# Recognition of a FIMAH domain-containing protein by an antibody Fv

The starting design is an antibody Fv that sits across helices and adjoining loops of a FIMAH domain-containing protein from Bacillaceae. All structures and binding effects here are computed, not measured.

Target: MLNLFEGKEVFRDPTFINASYIKTLVEQFEEDGEIVNHGVARSLQAHLDTVVRFEKLEAAKRIVKHLQRFNKLLDKHKKDGLISEDAYNTLKTCTDSLIKKWQKDCNKDLGYQVDVE

Starting design: VH: EVQLLESGGGLVQPGGSLRLSCAASGFTLSKYAMSWVRQAPGKGLEWVSAISAIRDKTYYADSVKGRFTISRDNSKNTLYLQMNSLRAEDTAVYYCVKGAGAKRGIGASTLESWGRGTTVTVSS VL: QSVLTQPPSVSEAPGQRVTIACSGSSSNSGDEEFSWYQQLPGKAPTLLIYYNDKRPSGVSDRFSGSKSGTSASLAISGLQSEDEADYYCAANLNFNKPGVFGGGTKVTVL

Predicted complex (target, then binder):
Amino acid sequence: MLNLFEGKEVFRDPTFINASYIKTLVEQFEEDGEIVNHGVARSLQAHLDTVVRFEKLEAAKRIVKHLQRFNKLLDKHKKDGLISEDAYNTLKTCTDSLIKKWQKDCNKDLGYQVDVE
Amino acid sequence: EVQLLESGGGLVQPGGSLRLSCAASGFTLSKYAMSWVRQAPGKGLEWVSAISAIRDKTYYADSVKGRFTISRDNSKNTLYLQMNSLRAEDTAVYYCVKGAGAKRGIGASTLESWGRGTTVTVSS
Amino acid sequence: QSVLTQPPSVSEAPGQRVTIACSGSSSNSGDEEFSWYQQLPGKAPTLLIYYNDKRPSGVSDRFSGSKSGTSASLAISGLQSEDEADYYCAANLNFNKPGVFGGGTKVTVL
């Protein structure tokens, strides 16, 4: 993933994406007006706090399920004009990457042939 | 102590230009969203422009978009509002306003500290 | 033309409670975060309430805010003569514009 915040300090390595990293992006987007108000930002961060807890427990299914709920909330906020296209795309890319990380680990543990991509 | 001191107001003809300045002290201006809010005589408040803390993204009310430009010079700790193509309805007191920081739990767009205002009069 | 509607004035006797409505459009998302500003006569506005119902340090607990759906309310209990001021609600309705203020409400202490 390319750096989306050129000229500012931002983490750029997708192998280190976790919920805490995504929380820092939410804060930066609020400071830049890409997220309309603090309540929207705080709500998104509360969801990510829950994921942080599940990451510590290595609860892969709960992580994936909660990030899917988070993505639905992003879809709603974009539709309602409460977050910008840039904020939506950046956050969604990071959460999709994190979902794939935890789904892949689950499939690998089961030892079944996984197809695909 | 946070202080915001506006200057540059005055009387101008319609179609004219003015640049407002806001000297900030007691905080680092570049770390906060900053806004201009105006109040026409006997009227309410209008939030006319804002500039964001990190990437200096600019926002304008429809009433001023294309005519006004918000900017800042962080080396001088100063916020500006360039006002072009001025109209009679731009007559107002213009307030410089510091936003709260998101890290403080108040909200980046909450209008935390206000200057005393500078008066702009657009009249023939 | 404010998209946040406030009554132009309210009045009440000292010691009483007054409320100020701030009505948003039914087309708003419902995720609005309201702030309130007090403007004493001849002075600049000051922050009174943020995040719907929070008071900054130094603001009396006689002031309280609330939100219901797309609307907000400010209450002033124990009304005092120094509360005579104009009160404005504000919210950010869209990411790509500055926030909007209500039209303002003049509070008169009888």
């Amino acid at each position: 993933m390319l750096n989306l915040f050129e000229g500012k300090e931002v983490f750029r390595d997708p192998t280190f994406i976790n919920a805490s990293y995504i929380k820092t992006l939410v804060e930066q987007f609020e400071e830049d007006g890409e997220i309309v108000n603090h309540g929207v930002a705080r709500s998104l961060q509360a969801h990510l706090d829950t994921v942080v807890r599940f990451e510590k427990l290595e609860a892969a299914k709960r992580i994936v399920k909660h990030l899917q709920r988070f993505n639905k909330l992003l879809d709603k906020h974009k539709k309602d004009g409460l977050i910008s296209e840039d904020a939506y795309n950046t956050l969604k890319t990071c959460t999709d990457s994190l979902i794939k990380k935890w789904q892949k680990d689950c499939n690998k543990d089961l030892g079944y042939q996984v197809d695909v991509e | 102590e946070v202080q915001l001191l506006e200057s540059g107001g005055g009387l101008v003809q319609p179609g004219g230009s003015l640049r407002l300045s806001c000297a900030a002290s007691g905080f680092t201006l570049s770390k906060y969203a900053m806004s201009w809010v105006r109040q026409a005589p006997g009227k309410g408040l209008e939030w006319v422009s804002a500039i964001s803390a990190i990437r200096d993204k600019t926002y304008y009310a429809d009433s001023v978009k294309g005519r006004f430009t918000i900017s800042r010079d962080n080396s001088k700790n100063t916020l500006y509002l360039q006002m072009n193509s001025l109209r009679a309805e731009d007559t107002a007191v213009y307030y410089c306003v510091k936003g709260a920081g998101a890290k403080r739990g108040i909200g980046a767009s909450t209008l935390e500290s206000w200057g005393r205002g500078t008066t702009v009069t657009v009249s023939s | 033309q404010s998209v946040l509607t406030q009554p132009p004035s309210v009045s009440e006797a000292p010691g009483q409670r007054v409320t100020i409505a701030c009505s948003g459009s039914s087309s708003n998302s419902g995720d609005e975060e309201f702030s309130w500003y007090q403007q004493l006569p001849g002075k600049a506005p000051t922050l009174l309430i943020y995040y719907n119902d929070k008071r900054p340090s130094g603001v009396s607990d006689r002031f309280s805010g609330s939100k219901s759906g797309t609307s907000a309310s400010l209450a002033i209990s124990g009304l005092q003569s120094e509360d005579e001021a104009d009160y404005y609600c504000a919210a950010n309705l869209n990411f790509n514009k500055p926030g909007v203020f209500g039209g303002g409400t003049k509070v008169t202490v009888l």

Binder residues carry H: (heavy chain) or L: (light chain), and target residues have no prefix. Numbering is sequential along each chain.

CDR-H2 faces an acidic patch, where H:Arg55 forms salt bridges with Asp32 and Glu34, H:Lys57 pairs with Glu34, and H:Ser52 hydrogen-bonds to Asp32. CDR-H3 lies against Glu30 and Glu31. In the light chain, L:Glu33 hydrogen-bonds to the backbone of His38 and Gly39, while L:Phe95 rests on the Gly81–Ser84 loop. Each mutant is compared with the working design, the best so far.

1. The mutant with H:p.Arg55Val and H:p.Gly105Leu is predicted to perform far worse than the starting design. Valine cannot reproduce the arginine's salt bridges, and leucine adds bulk where glycine grazed His38. No reliable pose emerges, so lost charge pairing is only a plausible cause.

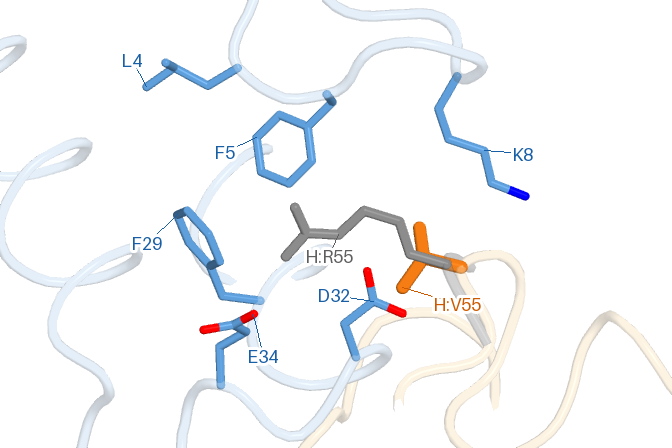
H:p.Arg55Val overlaid on the earlier pose near Phe5, Asp32 and Glu34, with the old side chain gray, the new one orange and target residues blue. Each close-up shows one of several predicted models, with close polar atoms joined by dashes; the discussion ignores those that don't recur across predictions.

2. Where L:p.Glu32Leu and L:p.Asn52Asp are made, predicted affinity climbs, and both are kept. The glutamate only brushed Asn37, and neither new residue holds a steady contact. CDR-H2 even loses backbone hydrogen bonds to Glu31 and Asp32, so the contacts do not explain the gain.

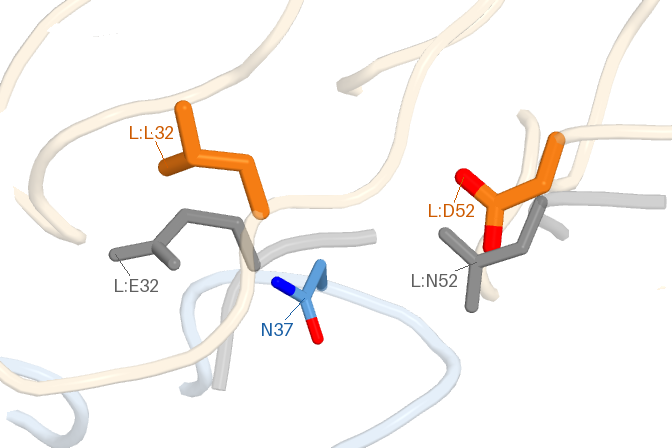
L:p.Glu32Leu and L:p.Asn52Asp, shown with Asn37.

3. Introducing H:p.Lys103Gly and L:p.Asp31Tyr is expected to leave affinity intact. In the working design, the lysine has no steady partner and the aspartate merely grazes Asn37. Tyrosine lies against Val40, His77 and Leu82 and adds a backbone hydrogen bond to Asn37. The extra contact brings no net advantage, and neither substitution is kept.

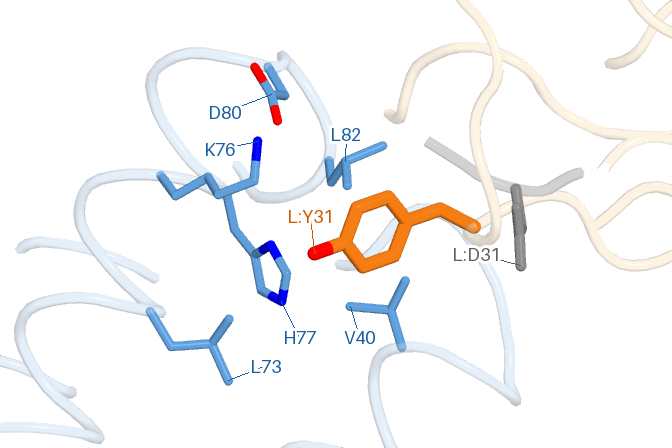
L:p.Asp31Tyr beside Val40, His77 and Leu82.

4. Together, L:p.Tyr51Ser and L:p.Asn92Thr are expected to weaken binding and are set aside. Threonine preserves the asparagine's contact with Val36, but serine no longer reaches His38. Loss of the aromatic ring is the likelier cause, though it is not tested alone.

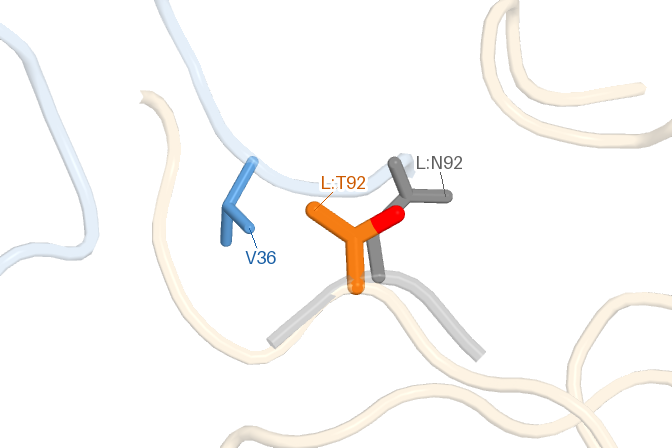
L:p.Asn92Thr beside Val36.

5. The mutant with H:p.Ile54Arg, L:p.Asn92Leu and L:p.Phe95Tyr is predicted to perform on par with the working design, which stays. Arginine adds a salt bridge to Asp32, leucine still meets Val36, and tyrosine covers much the same loop as phenylalanine. The pose shifts, however, and H:Ser52 loses its hydrogen bond to Asp32, so gains and losses may cancel.

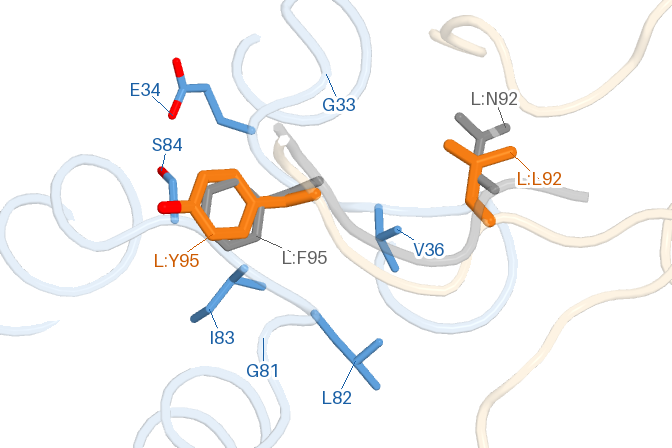
L:p.Phe95Tyr and L:p.Asn92Leu near Val36 and the Gly81–Ser84 loop.

6. Where H:p.Arg55Asn and L:p.Tyr51Asn are made, predicted affinity falls steeply, and both are rejected. Neutral asparagine can replace neither the arginine's charge beside Asp32 and Glu34 nor the tyrosine's ring against His38. Either loss could matter, and there is no dependable pose to inspect.

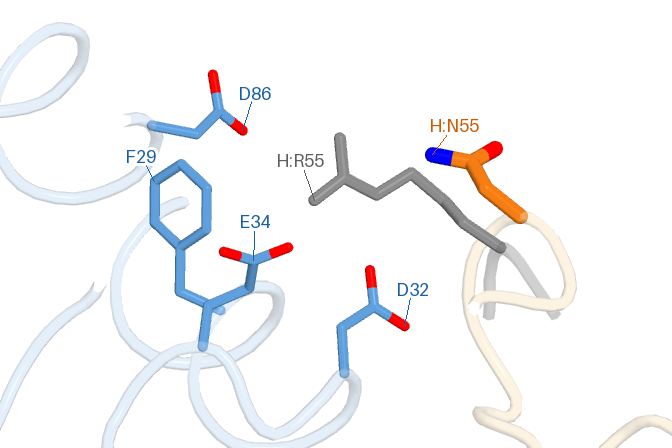
H:p.Arg55Asn overlaid on the earlier pose near Asp32, Glu34 and Asp86.

7. Introducing H:p.Leu29Ile, L:p.Asp31Tyr and L:p.Phe95Thr is expected to raise affinity, and all three enter the working design. Threonine keeps the phenylalanine's partners, adds Ile35, Val36 and Leu82, and hydrogen-bonds to the Ser84 backbone while its own backbone bonds to Gly81. L:Tyr31 again covers Val40, His77 and Leu82, whereas H:Ile29, like the leucine before it, has no steady contact. A small, branched residue may fit between the target's loops better than a ring, but the credit cannot be divided.

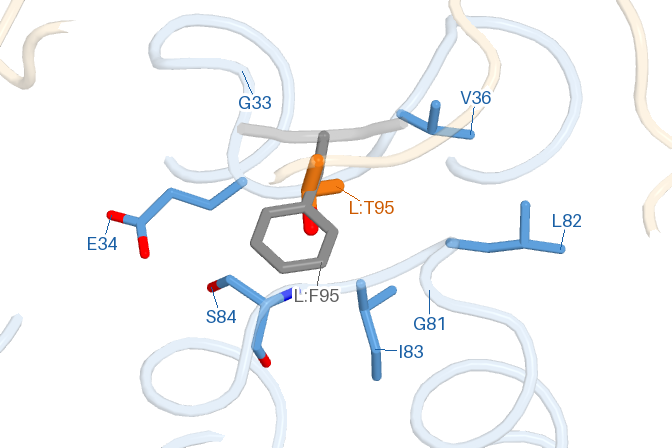
L:p.Phe95Thr among Glu34, Val36 and the Gly81–Ser84 loop.

8. Together, L:p.Tyr31Thr and L:p.Asn94Lys are expected to leave binding as is and are not adopted. Threonine retains the Asn37 backbone bond and the Leu82 contact but gives up Val40 and His77. Lysine still touches Gly81 and adds a hydrogen bond to the Asp80 backbone. Either this compensates, or the tyrosine ring contributes little.

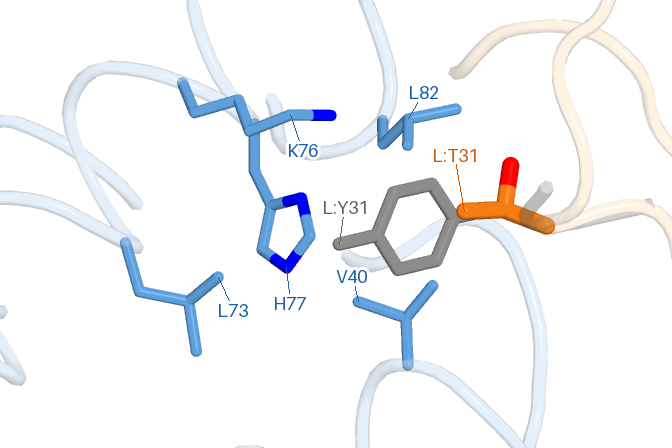
L:p.Tyr31Thr beside Val40, His77 and Leu82.

9. The mutant with H:p.Ser52Asp and L:p.Leu32Thr is predicted to perform far worse than the working design and is dropped. The leucine scarcely met Asn37, but the serine hydrogen-bonded to Asp32. Aspartate there would set one carboxylate against another, which suggests repulsion, although no trustworthy pose is available to show it.

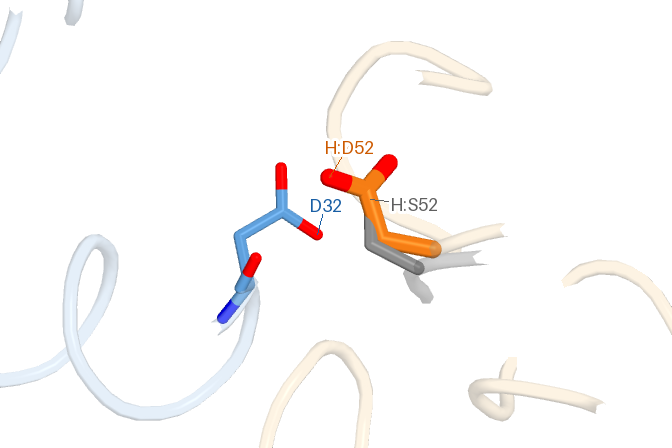
H:p.Ser52Asp overlaid on the earlier pose beside Asp32.

10. Where H:p.Arg55Ser, L:p.Tyr31Phe and L:p.Tyr51Gly are made, modelled affinity drops sharply, and none is kept. Serine forfeits the salt bridge to Glu34, glycine removes the ring on His38, and phenylalanine sheds only a hydroxyl. The first two seem more costly, but the binder cannot be placed with confidence.

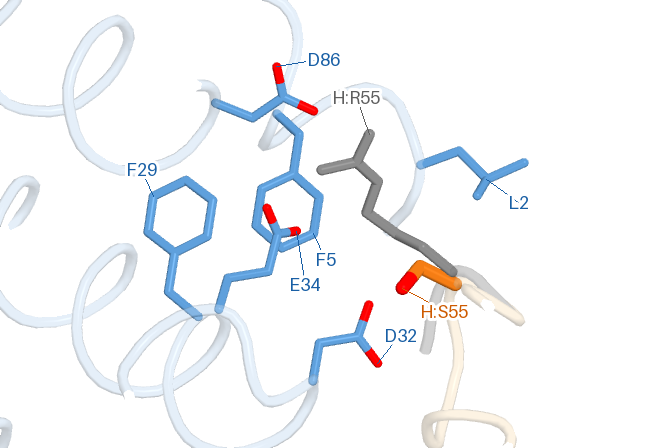
H:p.Arg55Ser overlaid on the earlier pose near Phe29, Asp32 and Glu34.

11. Introducing H:p.Ala100Leu and H:p.Lys103Gly is expected to raise affinity, and both are carried forward. Neither alanine nor leucine contacts the target steadily, and glycine keeps the backbone hydrogen bond that the lysine by now makes to Glu31. Nearby, H:Arg55 gains a salt bridge to Glu31 and contact with Gln28, while H:Ser52 loses its hydrogen bond to Asp32. The benefit may be indirect, through a resettling of the heavy-chain loops.

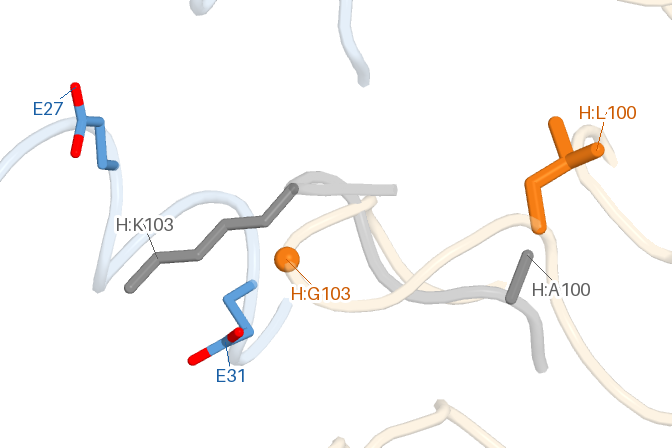
H:p.Lys103Gly and H:p.Ala100Leu, shown with Glu27 and Glu31.

12. Together, H:p.Ile106Leu and L:p.Thr95Ile are expected to leave binding unchanged, so the working design stands. H:Leu106 rests on Gly33 as its predecessor did, and L:Ile95 preserves the threonine's packing and backbone bond to Gly81. Branched shape therefore seems to matter more there than the hydroxyl.

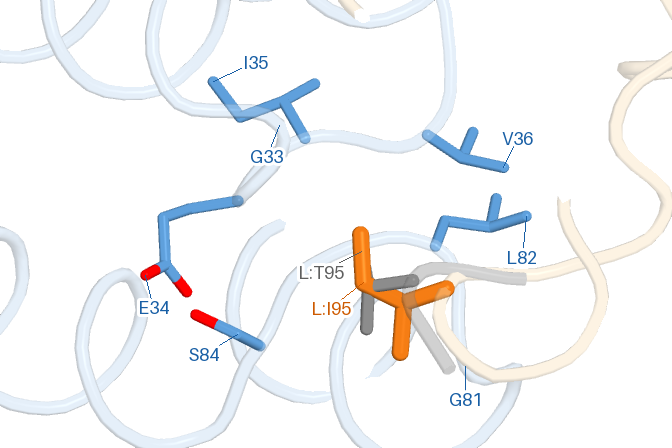
L:p.Thr95Ile among Glu34, Ile35, Val36, Gly81 and Ser84.

13. The mutant with H:p.Ser52Trp and L:p.Glu33Ser is predicted to perform far worse than the working design and is discarded. The binder adopts a different pose, in which neither new residue has a steady partner. Tryptophan is probably too large for the serine's place against Asp32, and serine too short to replace the glutamate's bonds to the His38 and Gly39 backbone.

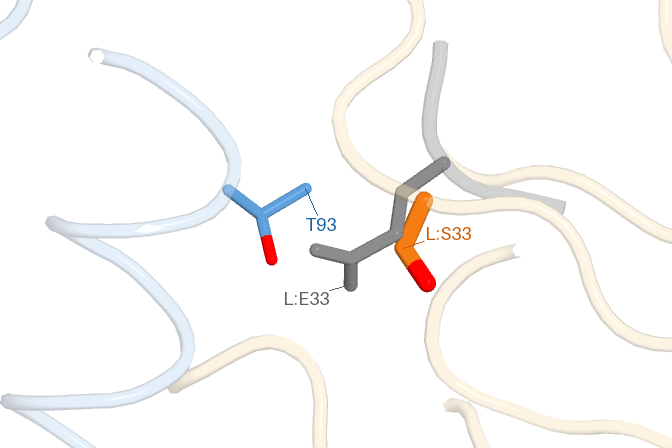
L:p.Glu33Ser with the earlier binder overlaid on the new pose, shown with Thr93.

14. Where H:p.Ser52Asn, H:p.Ala53Gly and H:p.Tyr59Leu are made, predicted affinity declines, and the working design is retained. Asparagine stays against Asp32 and bonds to its backbone, but glycine loses the alanine's contact with Glu31. Leucine gives up the tyrosine's packing and hydrogen bonds at Asp32 and Gly33. These losses plausibly outweigh the new bond.

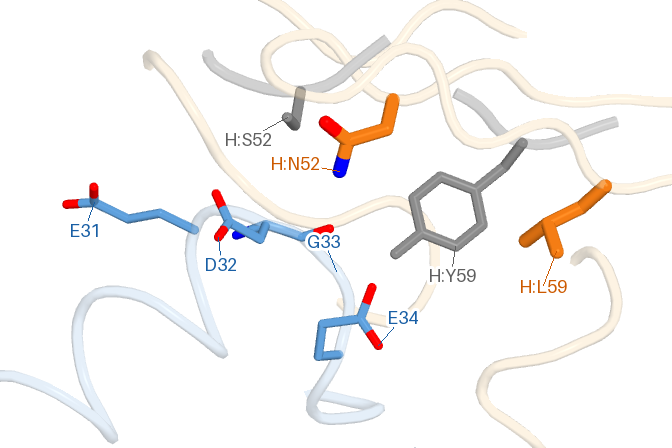
H:p.Ser52Asn and H:p.Tyr59Leu along the Glu31–Glu34 segment.

15. Introducing H:p.Arg55Ile and L:p.Tyr31Trp is expected to lower affinity greatly, and neither is kept. Isoleucine cannot form the salt bridges to Glu31 and Asp32, and tryptophan may crowd the tyrosine's site by Asn37 and Leu82. Like the other mutants lacking H:Arg55, this one yields no reliable pose.

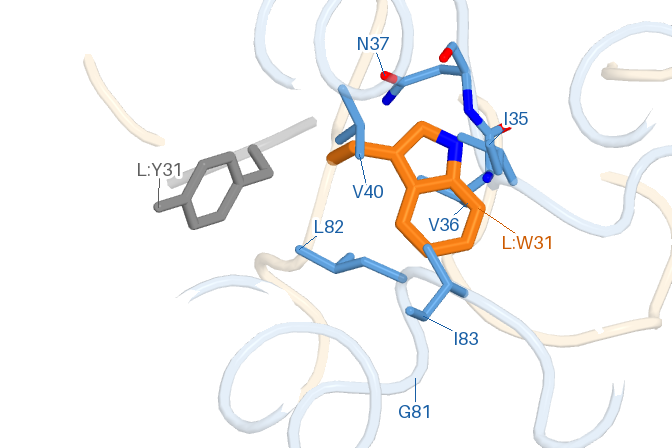
L:p.Tyr31Trp overlaid on the earlier pose near Asn37, Val40 and Leu82.

The best design is mutant 11, which has a confidently modelled interface and is predicted to bind far better than the start. It carries H:p.Leu29Ile, H:p.Ala100Leu, H:p.Lys103Gly, L:p.Asp31Tyr, L:p.Glu32Leu, L:p.Asn52Asp and L:p.Phe95Thr.

Final design: VH: EVQLLESGGGLVQPGGSLRLSCAASGFTISKYAMSWVRQAPGKGLEWVSAISAIRDKTYYADSVKGRFTISRDNSKNTLYLQMNSLRAEDTAVYYCVKGLGAGRGIGASTLESWGRGTTVTVSS VL: QSVLTQPPSVSEAPGQRVTIACSGSSSNSGYLEFSWYQQLPGKAPTLLIYYDDKRPSGVSDRFSGSKSGTSASLAISGLQSEDEADYYCAANLNTNKPGVFGGGTKVTVL

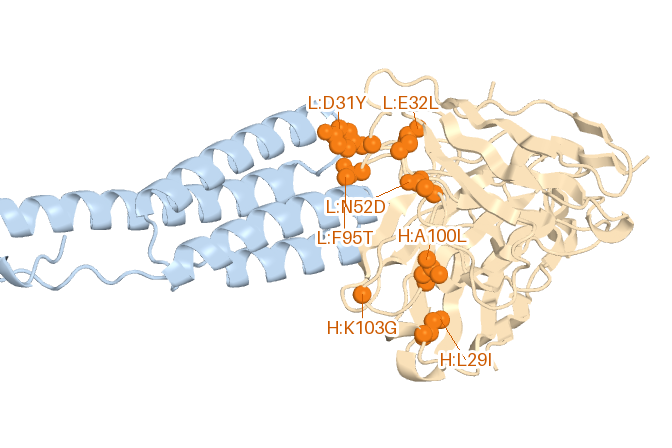
The final complex, with the target pale blue, the binder pale orange and side chains that differ from the start as orange spheres.

The predictions favor positive charge against the acidic Glu31–Glu34 segment, supplied by H:Arg55 and H:Lys57. Every mutant that replaces the arginine fares far worse, though each also carries other substitutions. Beside it, they favor a small, neutral residue such as H:Ser52, along with the ring and hydroxyl of H:Tyr59. H:Leu100 and H:Gly103 are favored as a pair, without steady side-chain contacts.

In the light chain, the predictions favor L:Glu33 reaching the backbone of His38 and Gly39, an aromatic L:Tyr51 on His38, and threonine or isoleucine at L:95 between the target's loops. Either tyrosine or threonine appears acceptable at L:31. They argue against removing the charge at H:55, placing an acid or a bulky ring at H:52, and shortening the side chains that reach His38.